# Reading mutations in a nanobody against RepB

The starting design is a nanobody that lays its three binding loops, CDR1 to CDR3, across strands and neighbouring loops of the plasmid replication protein RepB from Gammaproteobacteria. All structures and binding outcomes here are computed, not measured.

Target sequence: MSGVVFHQVKEGEFRRLAETRTMTKLIAQESKLHPNKFHLVGIDSGKGIAYAIRHGRTSDLRVWRLDILVNQVRDMGFENIEVQLINKTHA

Starting design: QLQLVESGGGLVQAGGSMRLSCAASRNIIYYLVGWHRQAPGKQRELVAKIFFENTDYADSVKGRFTISRDNTKNTVYLQMNSLKVEDTAVYYCAATLFITFESYWGQGTQVTVSS

In silico complex, binder last:
Amino acid sequence: MSGVVFHQVKEGEFRRLAETRTMTKLIAQESKLHPNKFHLVGIDSGKGIAYAIRHGRTSDLRVWRLDILVNQVRDMGFENIEVQLINKTHA
Amino acid sequence: QLQLVESGGGLVQAGGSMRLSCAASRNIIYYLVGWHRQAPGKQRELVAKIFFENTDYADSVKGRFTISRDNTKNTVYLQMNSLKVEDTAVYYCAATLFITFESYWGQGTQVTVSS
Repeated sequence: MSGVVFHQVKEGEFRRLAETRTMTKLIAQESKLHPNKFHLVGIDSGKGIAYAIRHGRTSDLRVWRLDILVNQVRDMGFENIEVQLINKTHA
Repeated sequence: QLQLVESGGGLVQAGGSMRLSCAASRNIIYYLVGWHRQAPGKQRELVAKIFFENTDYADSVKGRFTISRDNTKNTVYLQMNSLKVEDTAVYYCAATLFITFESYWGQGTQVTVSS
């Protein structure tokens, strides 16, 4: 099966995509590996593309506390963000 | 764990129509959802997929099949029109979470098109 078109980009590239409104929706995705921390994800709904912010030259995705992440979203000019929690209760 | 349950399959005459449903146990808006099919002796193939507003189809079903989603019901549909004997297969719903690449599959539903 073909997977989601998913791009890991540096923070600067993410900000440019957000500021030009290439991405129309931002999501705080709870991290499985880092308790109480979130990935910042942007969606181009029309093209079906998701973007996330990576560290430097690695494939590791950056994480933030939610309060810090919200400030970044505001700085990019967005008035809202959806928070996607992981499900920890199902065995 | 995301659970997917397909329904709506059965026997239909060639030229007929059928709608398959894929009911999810939770919100699937952040998943790539695809319908796959497997005919006897053949490899499983993706026939339609949906991610947010983007849809895509295999050439063999374009213009005849339509994938859609109702987020209030956590359900993805496959409307199949102008069915052909060649569409006979077990149809599977699959959902992949984009950030983790975790995939979940339904049990499958049989579609049989008679001439």

Numbering is sequential along each chain and follows no antibody scheme. In CDR1, binder Y30 rests on target I27 and Q84 and hydrogen-bonds to target E82. In CDR2, binder F51, F52, E53 and N54 line the target stretch from I43 to A50. In CDR3, binder F98 and I99 cover a largely nonpolar patch including target F6, V41 and L61, while binder E102 forms a salt bridge with target K32. All mutations are in the binder.

## Trial 1: R26L/N54L

What happens when leucines replace polar residues in CDR1 and CDR2?

Result: The predicted effect is negative. Binder R26 only grazes target N87 and H90, whereas binder N54 lies against target K47 and G48. The variant has no reliable pose, so neither mutation can be singled out.

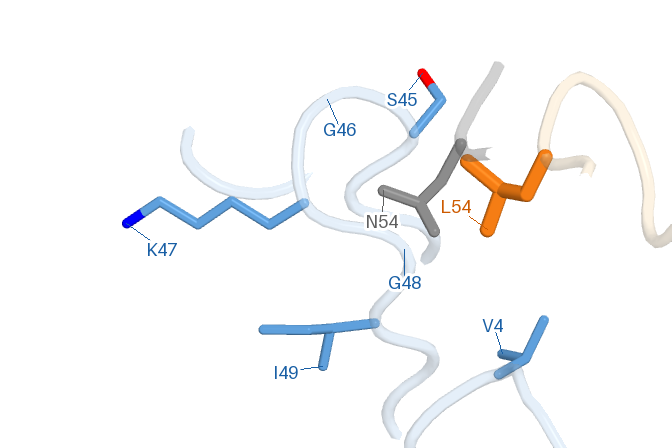
N54L near target S45 to I49, with the old side chain gray, the new one orange and target residues blue. Dashes in these pictures mark polar contacts in a single prediction; a bond that most other predictions lack is treated as absent in the text.

## Trial 2: E102D

Does the length of this CDR3 acid matter?

Result: Predicted binding is about the same, and the starting design remains the baseline. The shorter aspartate keeps the salt bridge to target K32, suggesting that either acid can reach it.

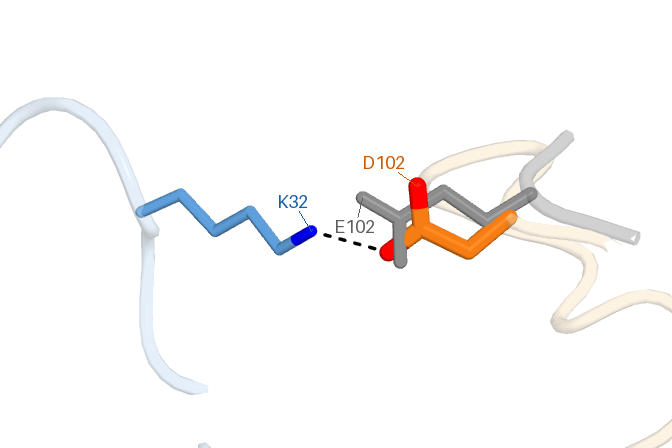
E102D beside target K32.

## Trial 3: E53Q

What does removing a charge from CDR2 do?

Result: The variant is predicted to bind better and becomes the baseline. Glutamate makes a backbone hydrogen bond with target S45, while glutamine leans on target G46 instead. The pose shifts, bringing binder F51 against target I49 and binder L46 against target M1, so the gain may come from the overall seating.

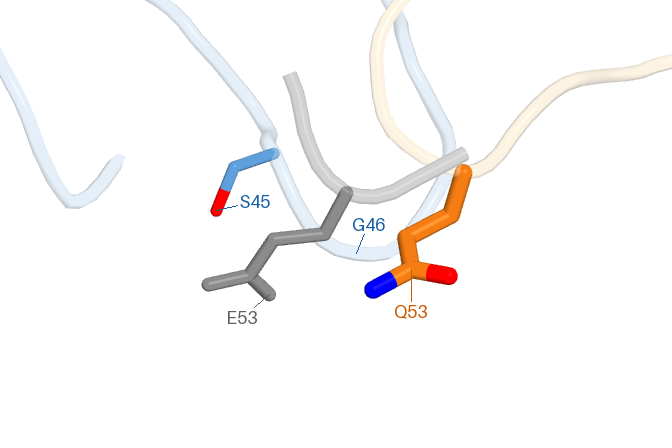
E53Q beside target S45 and G46.

## Trial 4: Q53G/N54A/I99L

How do smaller CDR2 residues combine with a leucine in CDR3?

Result: Together they are predicted to bind worse. Alanine loses the hydrogen bond from binder N54 to the backbone of target K47, although glycine restores the backbone bond to target S45. Leucine trades target L61 for F6. Any of these mutations could contribute.

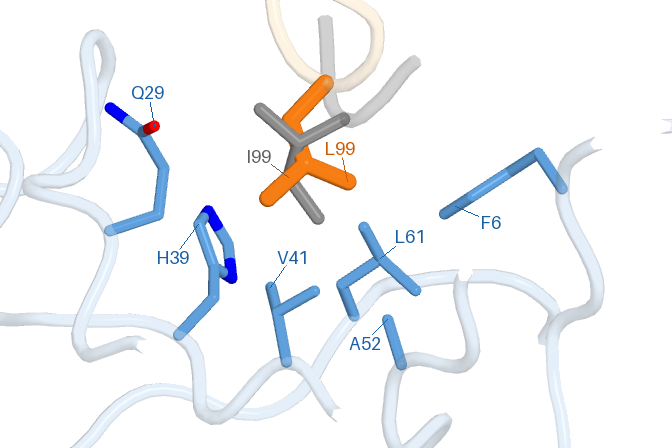
I99L among target F6, Q29, H39, V41 and L61.

## Trial 5: N54G/F98I

What follows from trimming a side chain in both CDR2 and CDR3?

Result: The predicted effect is positive, and both mutations join the baseline. Glycine only brushes the target loop from S45 to G48, and isoleucine keeps target F6 while giving up V41 and A50. Meanwhile binder F51 reaches target I43, and binder Q53 gains a backbone bond to target S45. The smaller residues may let their neighbours settle.

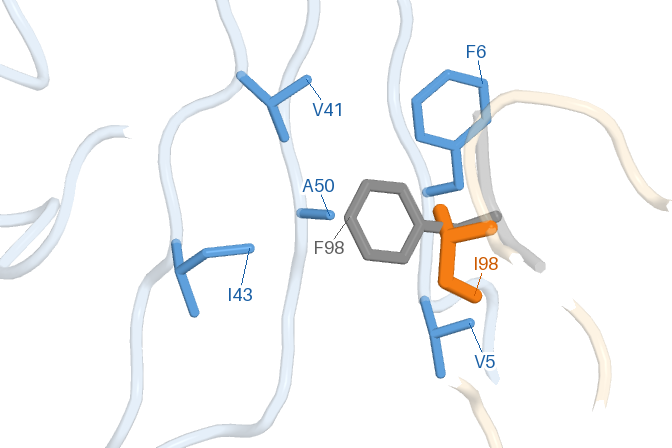
F98I among target F6, V41, I43 and A50.

## Trial 6: Q53E

What if the charge returns to binder position 53?

Result: The predicted effect is neutral, so the baseline keeps glutamine. Both residues touch target S45 and G46 and make the same backbone bond, which needs no particular side chain. Glutamine's earlier advantage seems to depend on its surroundings.

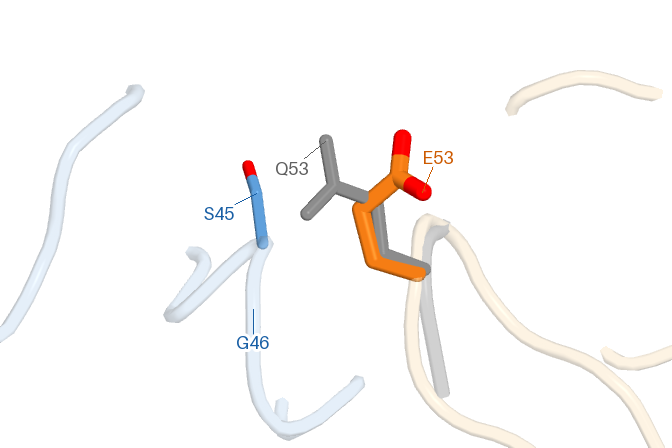
Q53E beside target S45 and G46.

## Trial 7: A58F/I98M/I99K

How does an added CDR2 ring fare alongside methionine and lysine in CDR3?

Result: This variant is predicted to bind far worse and cannot be placed with confidence. Binder A58 scarcely meets target M1, but the isoleucines together cover target F6, Q29, V41 and L61. Burying a lysine there is plausibly costly, though that mutation is not isolated.

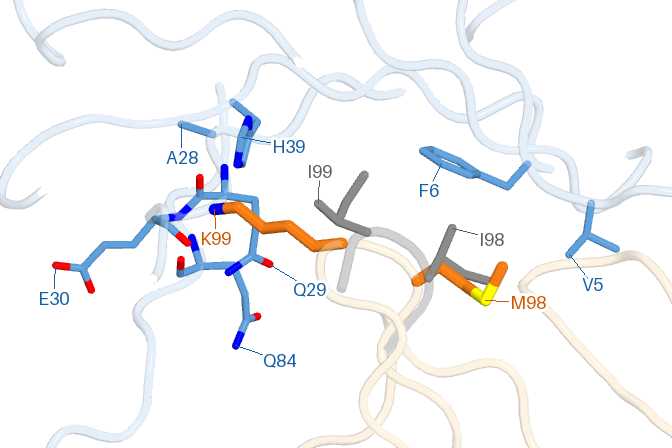
I99K and I98M, laid onto the earlier design's pose, near target F6, Q29 and H39.

## Trial 8: G54S

What does a small polar side chain do at binder position 54?

Result: The predicted effect is strongly negative. Serine, like glycine, only skims target G46 to G48, so the contacts do not explain the drop. CDR2 may need a backbone shape that glycine adopts most easily.

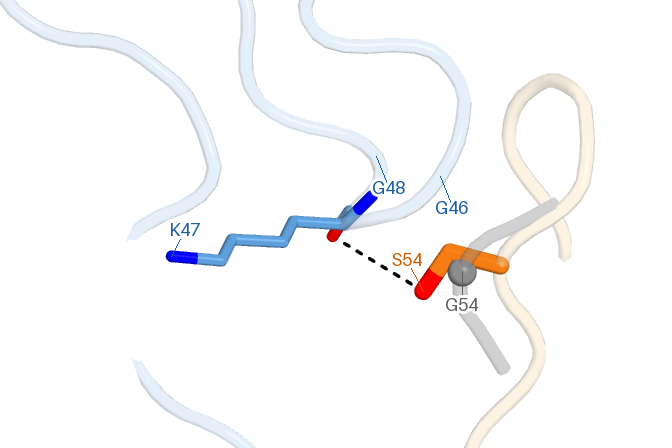
G54S beside target G46, K47 and G48.

## Trial 9: F51M/Y57F

What if CDR2 swaps one ring for a flexible chain and loses a hydroxyl from another?

Result: Predicted binding is far worse, and no dependable pose emerges. Binder F51 spreads over target I43 and G48 to A50, while binder Y57 hardly reaches target M1. Losing the flat ring is the likelier cause, but the two effects are not separated.

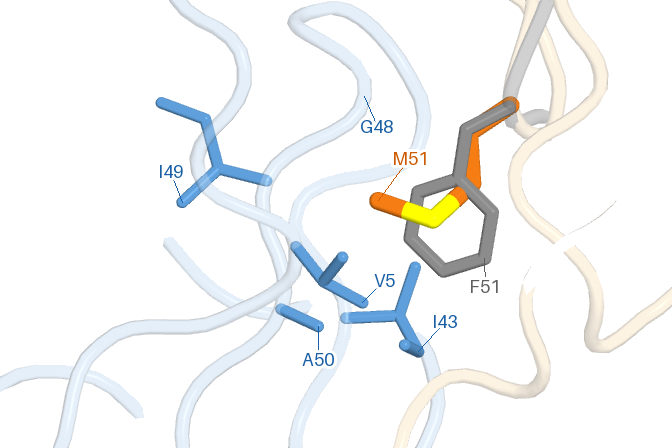
F51M near target I43, G48, I49 and A50.

## Trial 10: K49Y/Q53L/Y57M

How does a less polar CDR2 behave?

Result: It is predicted to bind far worse. In the baseline, binder K49 lies on target M1 and hydrogen-bonds to the backbone of target G3. Binder Q53 meets target S45 and G46, and binder Y57 is marginal. Without a trustworthy pose for the variant, the cause stays open.

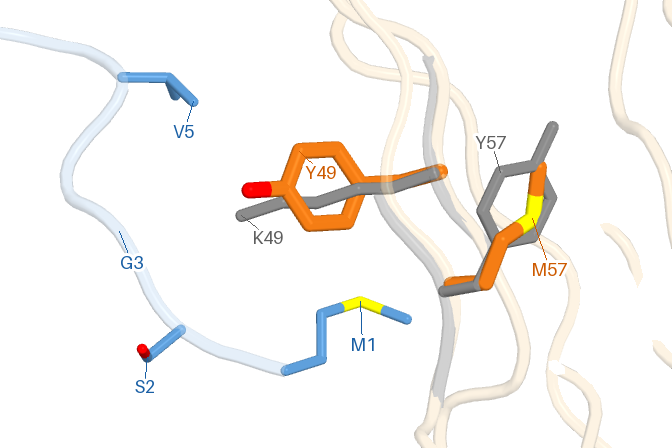
K49Y and Y57M, laid onto the earlier design's pose, near target M1, S2, G3 and V5.

## Trial 11: Y30K/D56P/Y57M

What comes of lysine in CDR1 with proline and methionine in CDR2?

Result: The predicted effect is large and negative, and the pose is uncertain. Binder Y30 had covered target K25, I27, E82 and Q84, and binder D56 had touched target M1. Losing the ring or constraining the backbone with proline could each matter.

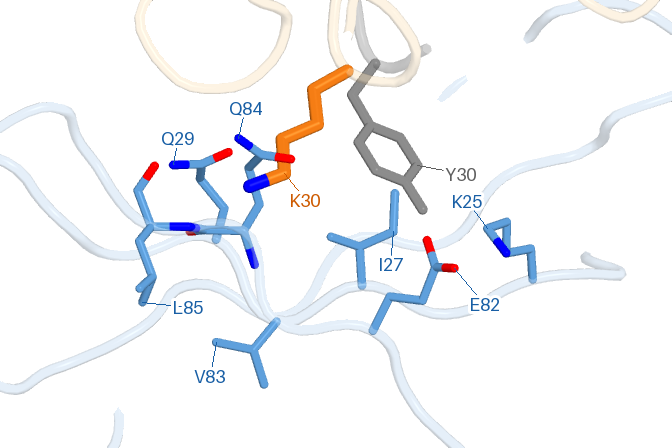
Y30K, laid onto the earlier design's pose, near target K25, I27, E82 and Q84.

## Trial 12: R26V

What does valine do in place of the CDR1 arginine?

Result: Predicted binding barely changes, and arginine stays. Its faint contact with target N87 disappears, which suggests that it contributes little.

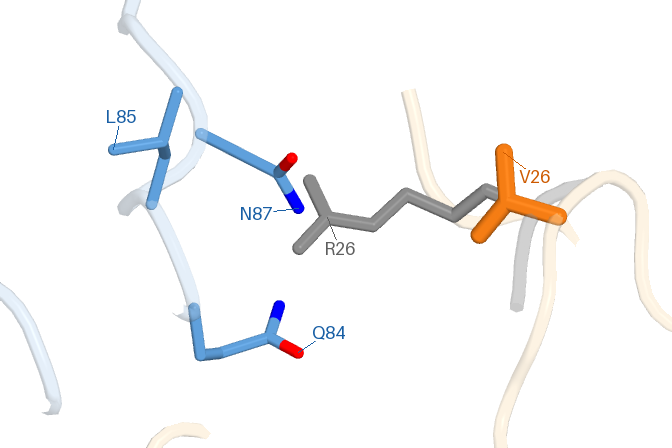
R26V near target Q84, L85 and N87.

## Trial 13: I29E/Q53E/L97N

What happens when all three loops become more polar?

Result: The design is predicted to bind better, and all three mutations enter the baseline. Where leucine only grazed target Q29, asparagine hydrogen-bonds to it, a natural pairing of amides. Binder T100 also meets that glutamine, while binder F101 leaves target F6 and the salt bridge to target K32 is lost. Binder E29 has no steady contact and E53 keeps the old ones, so binder N97 is a plausible but unproven source of the gain.

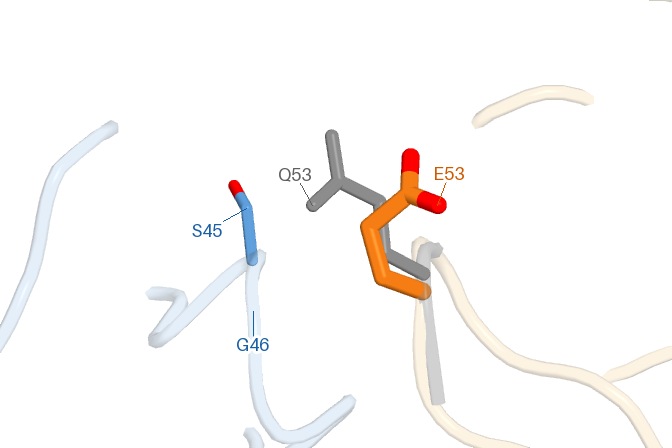
Q53E next to target S45 and G46.

## Trial 14: F51S/G54R

What if one CDR2 residue shrinks while another grows?

Result: The predicted effect is strongly negative. Serine hydrogen-bonds to the backbone of target G48 but loses the ring's contacts with target I43 and A50. Arginine lies against target K47, a like charge, and the shifted pose takes binder K49 off the target's N-terminus. Either mutation may be responsible.

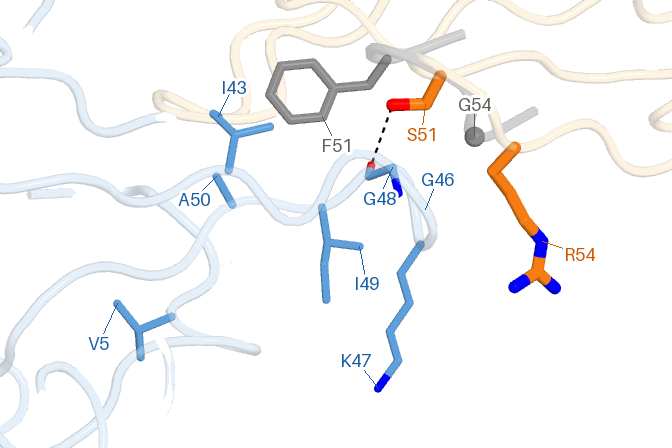
F51S and G54R near target I43, K47, G48 and A50.

## Trial 15: F51W

How does a larger ring fare at binder position 51?

Result: Tryptophan is predicted to bind far worse. It keeps phenylalanine's contacts and adds target V4 and I49, while the hydrogen bond from binder K49 moves from target G3 to S2. The extra bulk may disturb a close fit despite touching more surface.

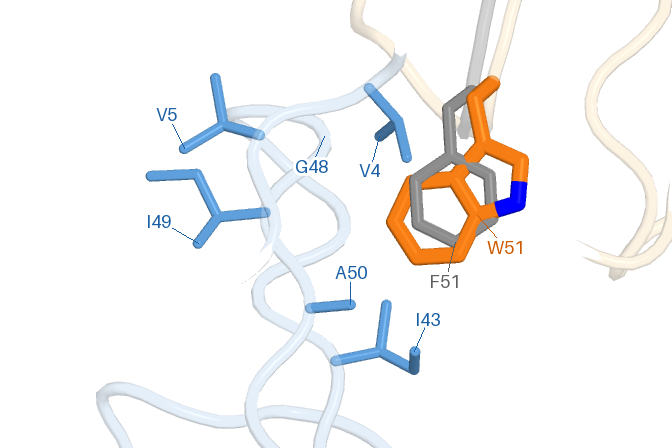
F51W among target V4, I43, G48, I49 and A50.

## Trial 16: I98F

What happens when phenylalanine returns to binder position 98?

Result: The predicted effect is negative. The ring adds target V41, and some earlier CDR3 contacts return, but binder F51 loses target I43 and binder N97 loses its bond to target Q29. This single mutation supports isoleucine here, perhaps because it leaves its neighbours room.

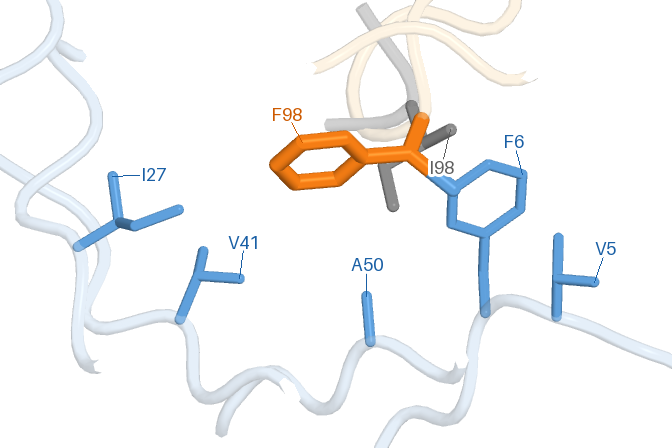
I98F among target F6, I27, V41 and A50.

## Trial 17: F52K/Y57V/T100V

What follows from replacing two CDR2 rings and a CDR3 hydroxyl?

Result: The combination is predicted to bind far worse. Binder K52 still meets target I43 and S45, binder V57 grazes target M1, and binder V100 touches target Q29 and K32. These unchanged partners leave the loss unexplained, though a charge may sit poorly beside nonpolar target I43.

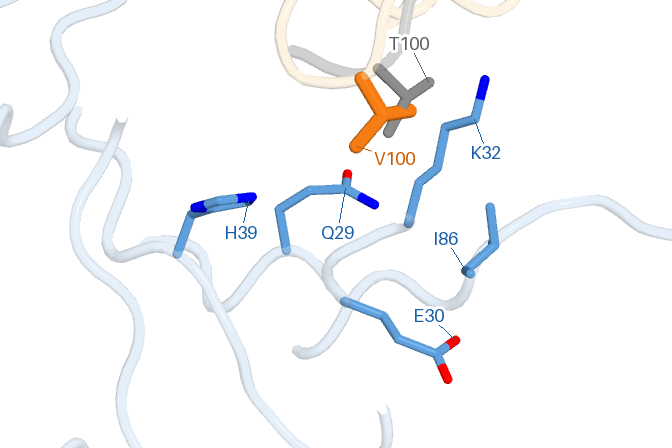
T100V near target Q29, E30, K32 and H39.

## Trial 18: G54A/D56E

What does one extra carbon at each of two CDR2 positions do?

Result: Predicted binding is worse. Alanine remains in faint contact with the target loop, but glutamate loses aspartate's hydrogen bonds to the backbone of target S2 and G3. Binder K49 also lets go of that segment. The shorter acid may fit better, although losing glycine could matter too.

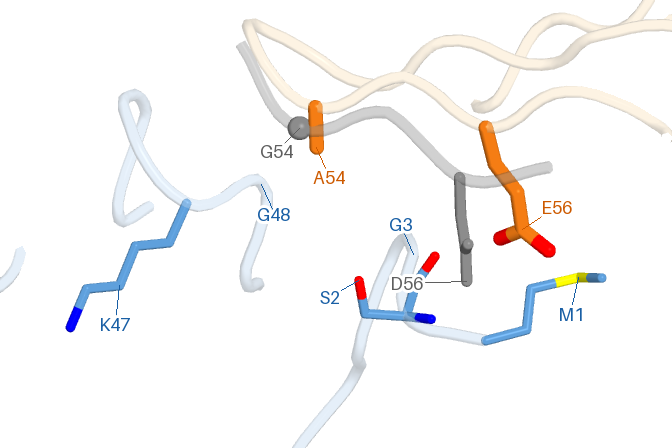
D56E and G54A near target M1, S2, G3, K47 and G48.

## Trial 19: F52V/E53G/I99L

How do valine and glycine in CDR2 combine with leucine in CDR3?

Result: The predicted effect is strongly negative. Valine still reaches target I43 and S45, and leucine keeps isoleucine's partners, but the backbone bond from binder position 53 to target S45 is gone. That points tentatively to the CDR2 mutations.

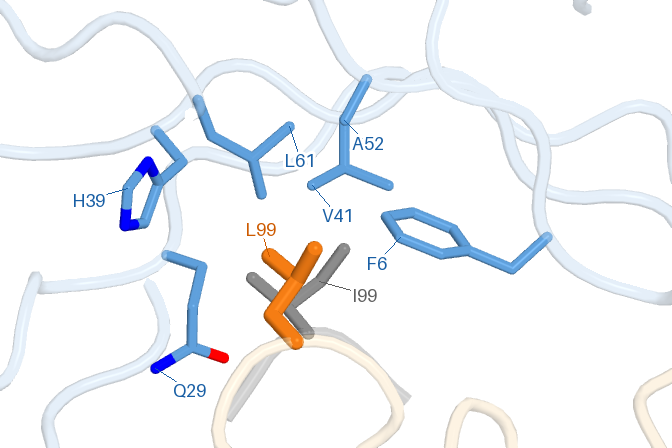
I99L among target F6, Q29, H39 and V41.

## The final design

The best design comes from trial 13 and carries I29E/N54G/L97N/F98I, with binder position 53 back at its original glutamate. It is predicted to bind far better than the start, and its interface is modelled with moderate confidence.

Final sequence: QLQLVESGGGLVQAGGSMRLSCAASRNIEYYLVGWHRQAPGKQRELVAKIFFEGTDYADSVKGRFTISRDNTKNTVYLQMNSLKVEDTAVYYCAATNIITFESYWGQGTQVTVSS

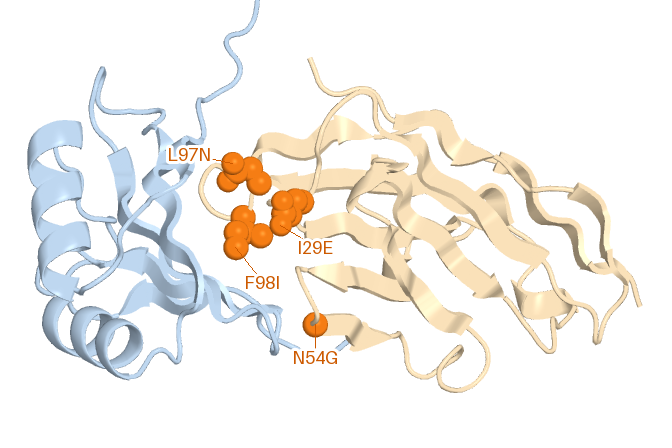
The final complex, with the target pale blue, the binder pale orange and side chains that differ from the start as orange spheres.

## What does RepB want from a binder?

In CDR2, the predictions favor phenylalanine at binder position 51, against target I43, G48 and A50, and glycine at binder position 54. In CDR3 they favor isoleucine over phenylalanine at 98, against target F6. Single mutations support each of these choices.

Less direct evidence favors aromatic binder residues at 30 and 52, a nonpolar one at 99, and an amide at 97 facing target Q29. Binder K49 and D56 hold the target's N-terminal backbone, while either glutamate or glutamine at binder position 53 allows the backbone bond to target S45.

The predictions argue against resizing binder F51 or adding a side chain at 54 and, more tentatively, against lysine at binder positions 30, 52 or 99. Extra contacts alone do not ensure better predicted binding.